Student: How does a binder grip a helical surface where greasy side chains lie among polar and charged ones? That is the problem posed by this site on the bacterial flagellar protein FlgN.

Target: MEYSDVTKLEARLIAGLKEEYSFYQSLFIIIDKQRDYIKYDKEQKIVDLYGEVERIVTRINESEATISQLKNENKNLFSLAATAPEVRRLVNSITTLISKTLKLVQENEEIAAAKYVSIKDQLLQLQQGRKVTDYLTVPQNSPIYVDKKN

Starting minibinder: EEVIFESDGDGYLRVVRKDGKVYLIHKPEDEDEPIIVPMPDEEEEEEEDEDEEEREFKELSQFLARKLLFIYENFFEGGEEIRELVEELLEE

Here is the predicted structure of the unmutated complex.
């Protein structure tokens, strides 16, 4: 019966979303650790984190493919199952977690960029007797001209 | 700037084209500032000696942006429009 089929699909969708949510939780935790490793110059740990990210990304892609397959099997049943309150709650939670992780990635990028600038300043101070204008002046001239087109 | 797709609501997902490049703009409902992710074009070449960390940040941001598109495509109104946009602009 159509109702029984919707309930079965709903259960499979919930299970898939719960699994995917757990992978996004793991990803967020990893990116939060990345922030600390960037701050405290733990380069080897940062390299190790890239491997963990790659594995989690692979699992997220596999979960996404499973959800796509469920939809392709029966779009009308999928649409009905997707209205279930628990499905909606999981979807909203996943969306929120993706958003928070995106923001954290951007914050980590800013922290890493700031540390790069600080390192350049320290190198310039160490090279005081060398007139470090050669290292800093040339790039400034080039990027400015590229922006004028826009 | 050309708006290609925009979801409804206080929190939104928007896909825009500016200067030949595509951007995903996501504003969560409880945030004042949107998150902006430049989406890759197919012909982007890897530059030699490019900072590997910088590339990893870009790739992860783009991955997460595509996952937001997947969620909106399959669970929010307007999903068919998103699927068509993704097929036309972001992949084969």
């Amino acid at each position: 019966m159509e109702y029984s089929d919707v309930t079965k699909l709903e259960a499979r969708l919930i299970a898939g979303l719960k699994e995917e949510y757990s992978f996004y939780q793991s990803l967020f935790i990893i990116i939060d650790k990345q922030r600390d490793y960037i701050k405290y110059d733990k380069e080897q740990k940062i390299v190790d984190l890239y491997g963990e990210v790659e594995r989690i990304v692979t699992r997220i892609n596999e979960s996404e493919a499973t959800i796509s397959q469920l939809k392709n099997e029966n779009k009308n049943l999928f649409s009905l199952a997707a209205t279930a309150p628990e499905v909606r709650r999981l979807v909203n939670s996943i969306t929120t977690l993706i958003s928070k992780t995106l923001k954290l990635v951007q914050e980590n990028e800013e922290i890493a960029a700031a540390k790069y600038v600080s390192i350049k300043d320290q190198l310039l101070q160490l090279q005081q007797g060398r007139k470090v204008t050669d290292y800093l002046t040339v790039p400034q001239n080039s990027p400015i001209y590229v922006d004028k087109k826009n | 700037e050309e708006v290609i797709f925009e979801s409804d609501g206080d929190g939104y997902l928007r896909v825009v084209r500016k200067d030949g490049k595509v951007y995903l703009i996501h504003k969560p409902e409880d945030e004042d500032e949107p998150i902006i992710v430049p989406m890759p074009d197919e012909e982007e070449e890897e530059e030699e000696d490019e900072d590997e960390e910088e590339r990893e940040f870009k790739e992860l941001s783009q991955f997460l942006a595509r996952k937001l598109l997947f969620i909106y495509e399959n669970f929010f109104e307007g999903g068919e429009e998103i699927r068509e946009l993704v097929e036309e602009l972001l992949e084969e």

Tutor: It has to cover the nonpolar patches without stranding polar groups. All structures and binding effects here come from computation, not measurement. Each step mutates the template, the best binder so far.

Student: Would the R14E, E29P, L68I variant bind less well than the starting template?

Tutor: Yes, less well, in the prediction. Position 68, in the binder's second helix, rests on target Ile98 as either leucine or isoleucine. Loop residue Pro29 gains contact with target Asn92, and position 14 stays clear. These contacts don't explain the decline.

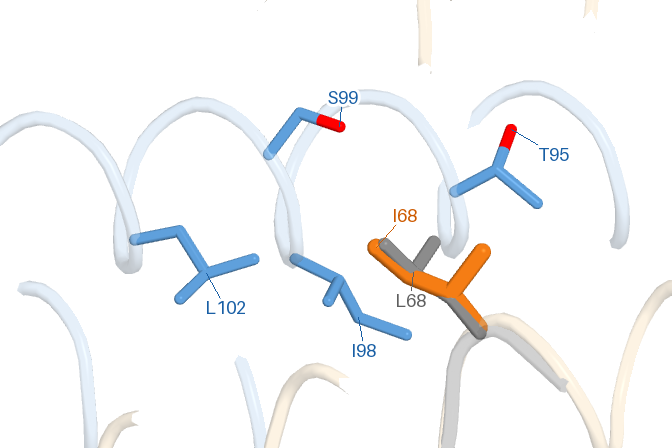
L68I beside target Thr95, Ile98, Ser99 and Leu102, with the old side chain gray, the new orange and the target's residues blue. Each close-up shows one of several predicted models, with close polar atoms joined by dashes; the text counts only contacts that most of the models share.

Student: Can you tell me whether E31Q, N74Q and F75Y improve or worsen binding?

Tutor: Neither; the prediction looks neutral, so the template stays. Binder Phe75 fills a nonpolar pocket including target Leu13, Ile67, Phe78 and Val91, while tyrosine keeps only Phe78 and Val91. Gln74 adds a hydrogen bond to target Ser68, perhaps compensating. Gln31 only grazes the target.

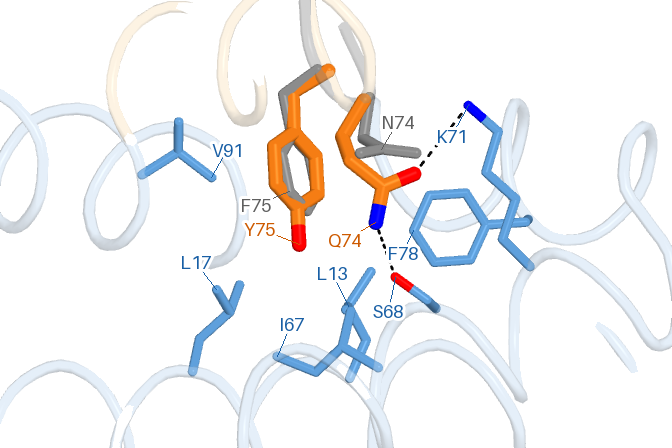
F75Y and N74Q near target Leu13, Ile67, Ser68, Lys71, Phe78 and Val91.

Student: Consider E56R, I71V and N74S. Do they raise, lower or preserve binding?

Tutor: They are predicted to preserve it. On the second helix, Arg56 keeps glutamate's contact with target Tyr50 and pairs with target Glu54. Val71 settles against target Thr95, and Ser74 retains the hydrogen bond to target Lys71. The template is unchanged.

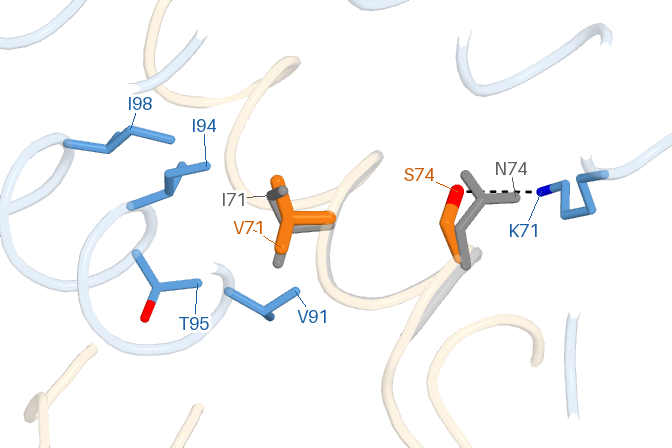
I71V and N74S beside target Lys71, Val91, Ile94, Thr95 and Ile98.

Student: How would you describe the impact of P28Q, F57Q and N74R?

Tutor: Most likely negligible, by the predictions, and none is kept. Gln57 gives up phenylalanine's contact with target Ala112 but hydrogen-bonds to Gln34 and Asn108, so this rather polar patch seems to accept either chemistry. Gln28 moves from target Ser99 to Thr96, and Arg74 loses the bond to target Lys71.

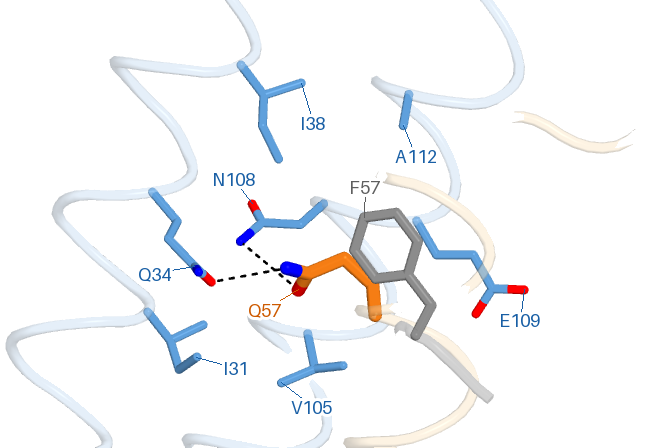
F57Q beside target Gln34, Asn108, Glu109 and Ala112.

Student: Would H26E, E53D and L64V weaken binding?

Tutor: Yes, weaker binding is predicted. Binder Leu64 reaches from the second helix to target Ile98, Thr101 and Leu102; the shorter valine reaches only Leu102. Glu26 keeps histidine's hydrogen bond to target Ser99 but not its packing. Asp53 bonds to target Tyr50 yet approaches the like-charged Glu43. Any of these could contribute.

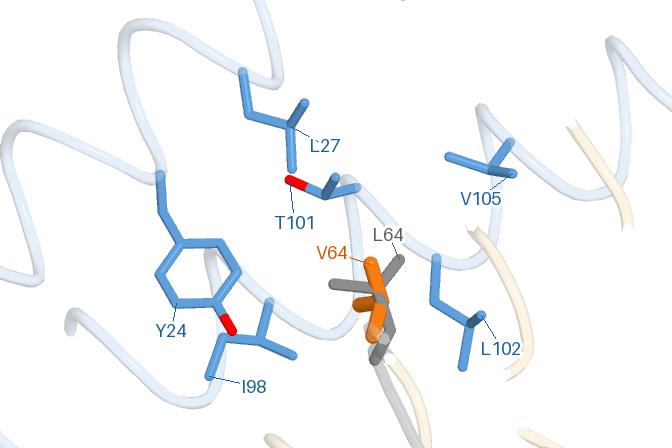
L64V near target Ile98, Thr101, Leu102 and Val105.

Student: Do I36V, P40A and S61K improve or worsen binding?

Tutor: They improve predicted binding, and this becomes the template. Ser61, on the second helix, only skims the target. Lysine lays its hydrocarbon stem across target Leu102 and Val105 and forms a salt bridge with Glu109. That plausibly helps, though it isn't tested alone. Val36 keeps the backbone hydrogen bond to target Gln106, and Ala40 makes no lasting contact. Elsewhere, binder Glu31 pairs with target Lys100.

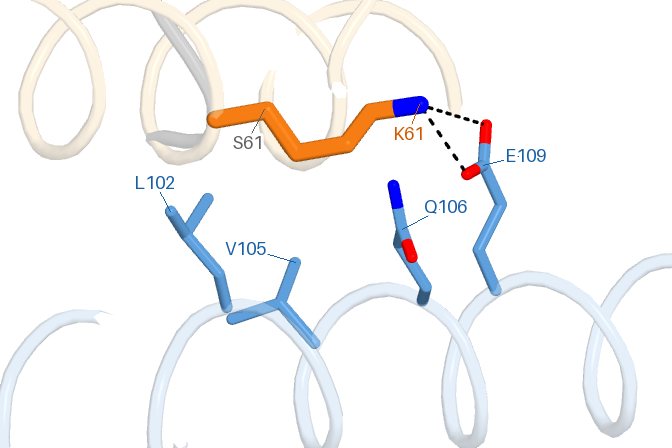
S61K beside target Leu102, Val105, Gln106 and Glu109.

Student: Consider P28K, D30E and L60E. Is binding raised, lowered or preserved?

Tutor: Lowered, in the model. Binder Leu60 lies against target Ile31 and Val105. Glutamate loses Ile31 and hydrogen-bonds to Gln34, probably a poor return for putting charge in a greasy spot. In the loop, Lys28 leaves target Ser99 and bonds to Asn92 and Thr96, while Glu30 has no lasting contact.

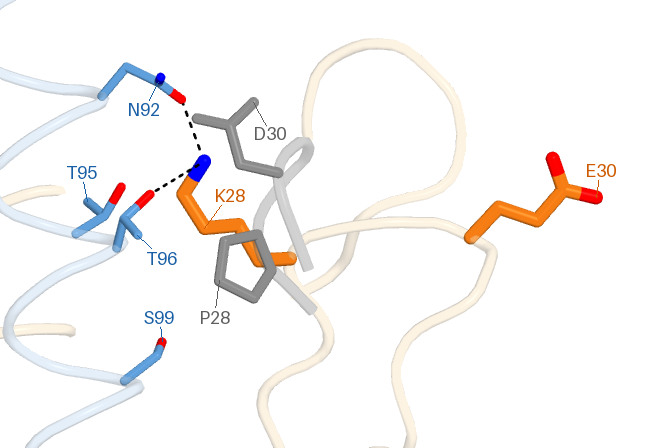
P28K and D30E near target Asn92, Thr95, Thr96 and Ser99.

Student: What is the impact of E31K, E53L and L64R?

Tutor: Strongly negative, the prediction says. Arg64 brings a charge against target Ile98 and Leu102, where shedding water is probably costly. Lys31 loses glutamate's salt bridge to target Lys100. Leu53 gains packing on target Ile38 and Tyr50, without rescuing the combination.

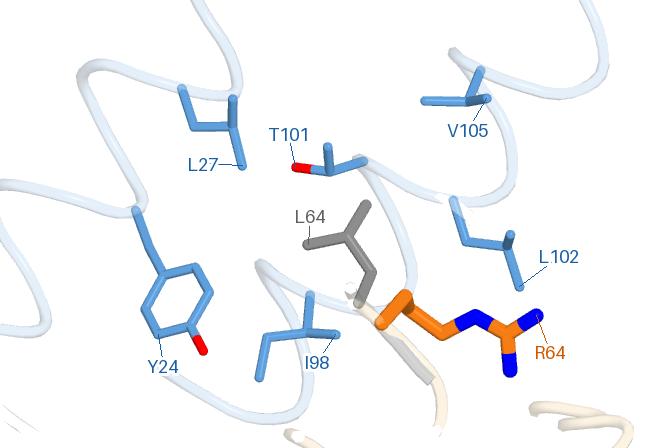
L64R near target Tyr24, Leu27, Ile98, Thr101 and Leu102.

Student: Would the D8E, E45L, E84K variant bind less well than the template?

Tutor: No, it is predicted to bind better, and becomes the new template. These positions lie in a loop, the first helix and the third helix. None touches the target steadily before or after, so contacts don't explain the gain.

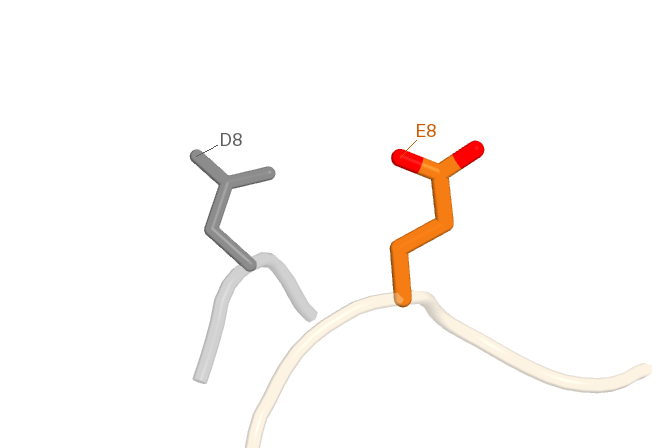
D8E, with the old binder laid onto the new pose and no target residue close enough to draw.

Student: Do I35M, A65L and F75M improve or worsen binding?

Tutor: They greatly worsen predicted binding. Met75 retains only target Phe78 and Val91, but tyrosine did likewise in a neutral step. On the fourth strand, Met35 abandons isoleucine's seat on target Leu102, Lys103 and Gln106 for Ser99 and Lys100, and binder Val36 loses its backbone bond. That strand disturbance may matter more. Leu65, like alanine, just brushes target Leu102.

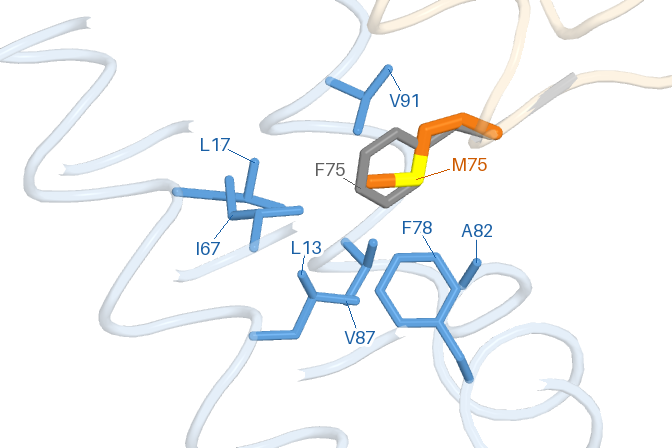
F75M near target Leu13, Leu17, Ile67, Phe78, Ala82, Val87 and Val91.

Student: Consider E53D, F70Q and F75L. What happens to binding?

Tutor: It is preserved in the prediction, and the template stays. Leu75 touches only target Phe78, Gln70 loses target Ile67, and Asp53 bonds to target Tyr50. Filling the pocket around position 75 therefore seems less essential than it looks.

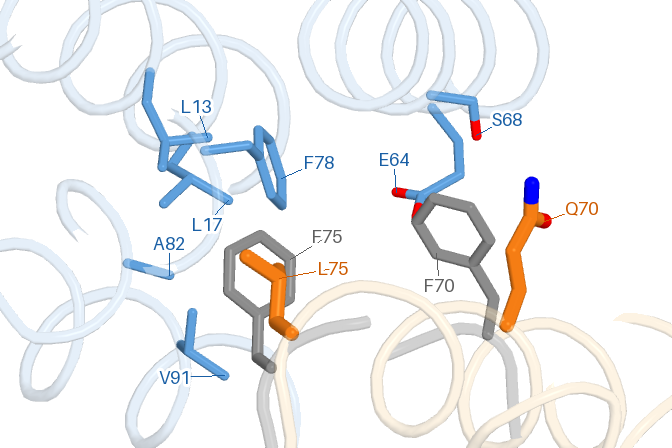
F75L and F70Q near target Leu13, Leu17, Glu64, Phe78 and Val91.

Student: How would you describe the impact of H26F, K61T and L90E?

Tutor: Very negative, as modelled. Thr61 keeps target Leu102 but loses Val105 and the Glu109 salt bridge. Phe26, on the third strand, cannot make histidine's hydrogen bond to target Ser99. Both are plausible causes; position 90 lies off the interface.

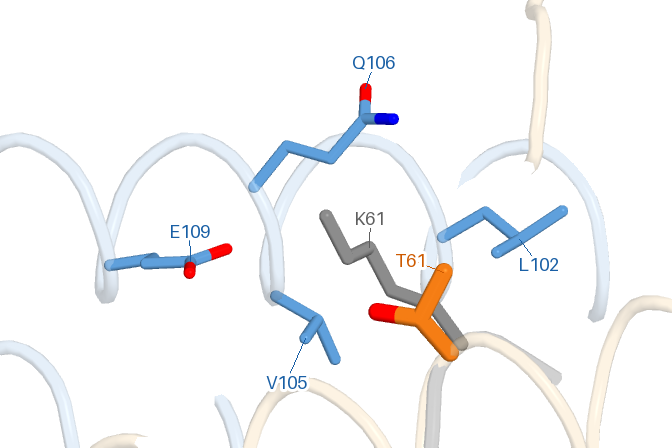
K61T beside target Leu102, Val105, Gln106 and Glu109.

Student: Would I35L, V37H and K61R weaken binding?

Tutor: Yes, the model expects so. Arg61 keeps lysine's contacts, salt bridge included, which points suspicion at the strand. Leu35 slips from isoleucine's seat to target Ser99, and His37 sets a polar ring against target Leu102, where valine sat, while bonding to Ser99.

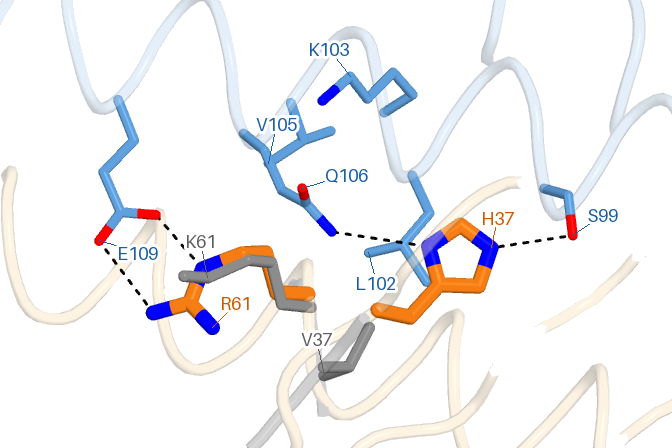
K61R and V37H near target Ser99, Leu102, Val105 and Glu109.

Student: Do I35W, E53D and L60H improve or worsen binding?

Tutor: They sharply worsen it in the prediction. Bulky Trp35 loses target Leu102 and Gln106, and the more polar His60 leaves target Ile31 for Tyr50 and Val53. Asp53 again bonds to Tyr50, as in a neutral step, so the other two are likelier causes.

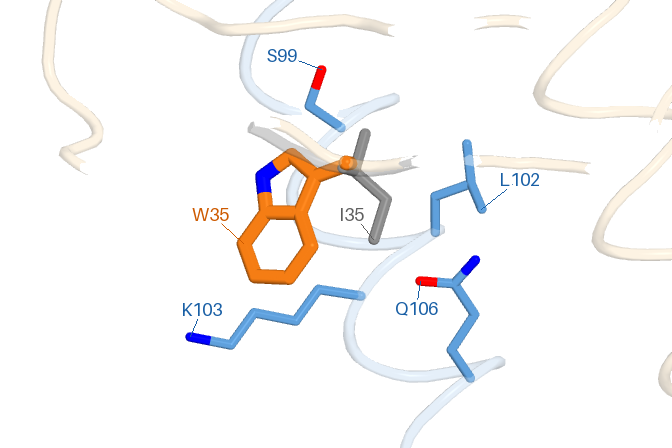
I35W beside target Ser99, Leu102, Lys103 and Gln106.

Student: Consider H26L, L64R and L85A. Do they raise, lower or preserve binding?

Tutor: They lower predicted binding considerably. Arg64 keeps leucine's neighbors and adds target Val105, but contact alone probably cannot pay for burying charge. Leu26 loses the hydrogen bond to target Ser99, and position 85 stays clear of the target.

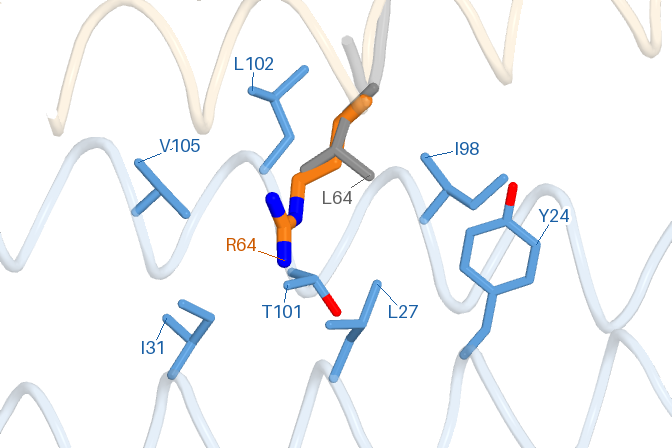
L64R near target Ile98, Thr101, Leu102 and Val105.

Student: Which design comes out best, and what does this target want?

Tutor: The one carrying I36V, P40A, S61K, D8E, E45L and E84K. It is predicted to bind far better than the start, with a confidently modelled interface.

Final sequence: EEVIFESEGDGYLRVVRKDGKVYLIHKPEDEDEPIVVPMADEEELEEEDEDEEEREFKELKQFLARKLLFIYENFFEGGEEIRKLVEELLEE

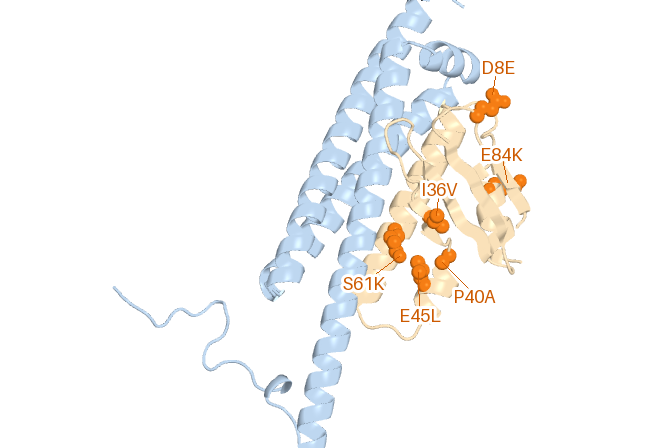
The whole final complex, target pale blue and binder pale orange, with side chains that differ from the start as orange spheres.

Tutor: Since mutations come in groups, individual preferences are inferences. The predictions favor leucines at binder positions 60 and 64, covering target Ile31, Ile98, Leu102 and Val105, and Ile35 and Val37 along target Leu102. Around that core they favor a long, positive side chain at 61 reaching target Glu109, Glu31 facing target Lys100, and His26 bonding to target Ser99. Binder positions 56, 57, 70, 71 and 74 seem tolerant, and 75 accepts tyrosine or leucine in the combinations tried. The predictions argue against charged or polar groups at 60 and 64, shortening 61 or 64, and replacing Ile35 or His26.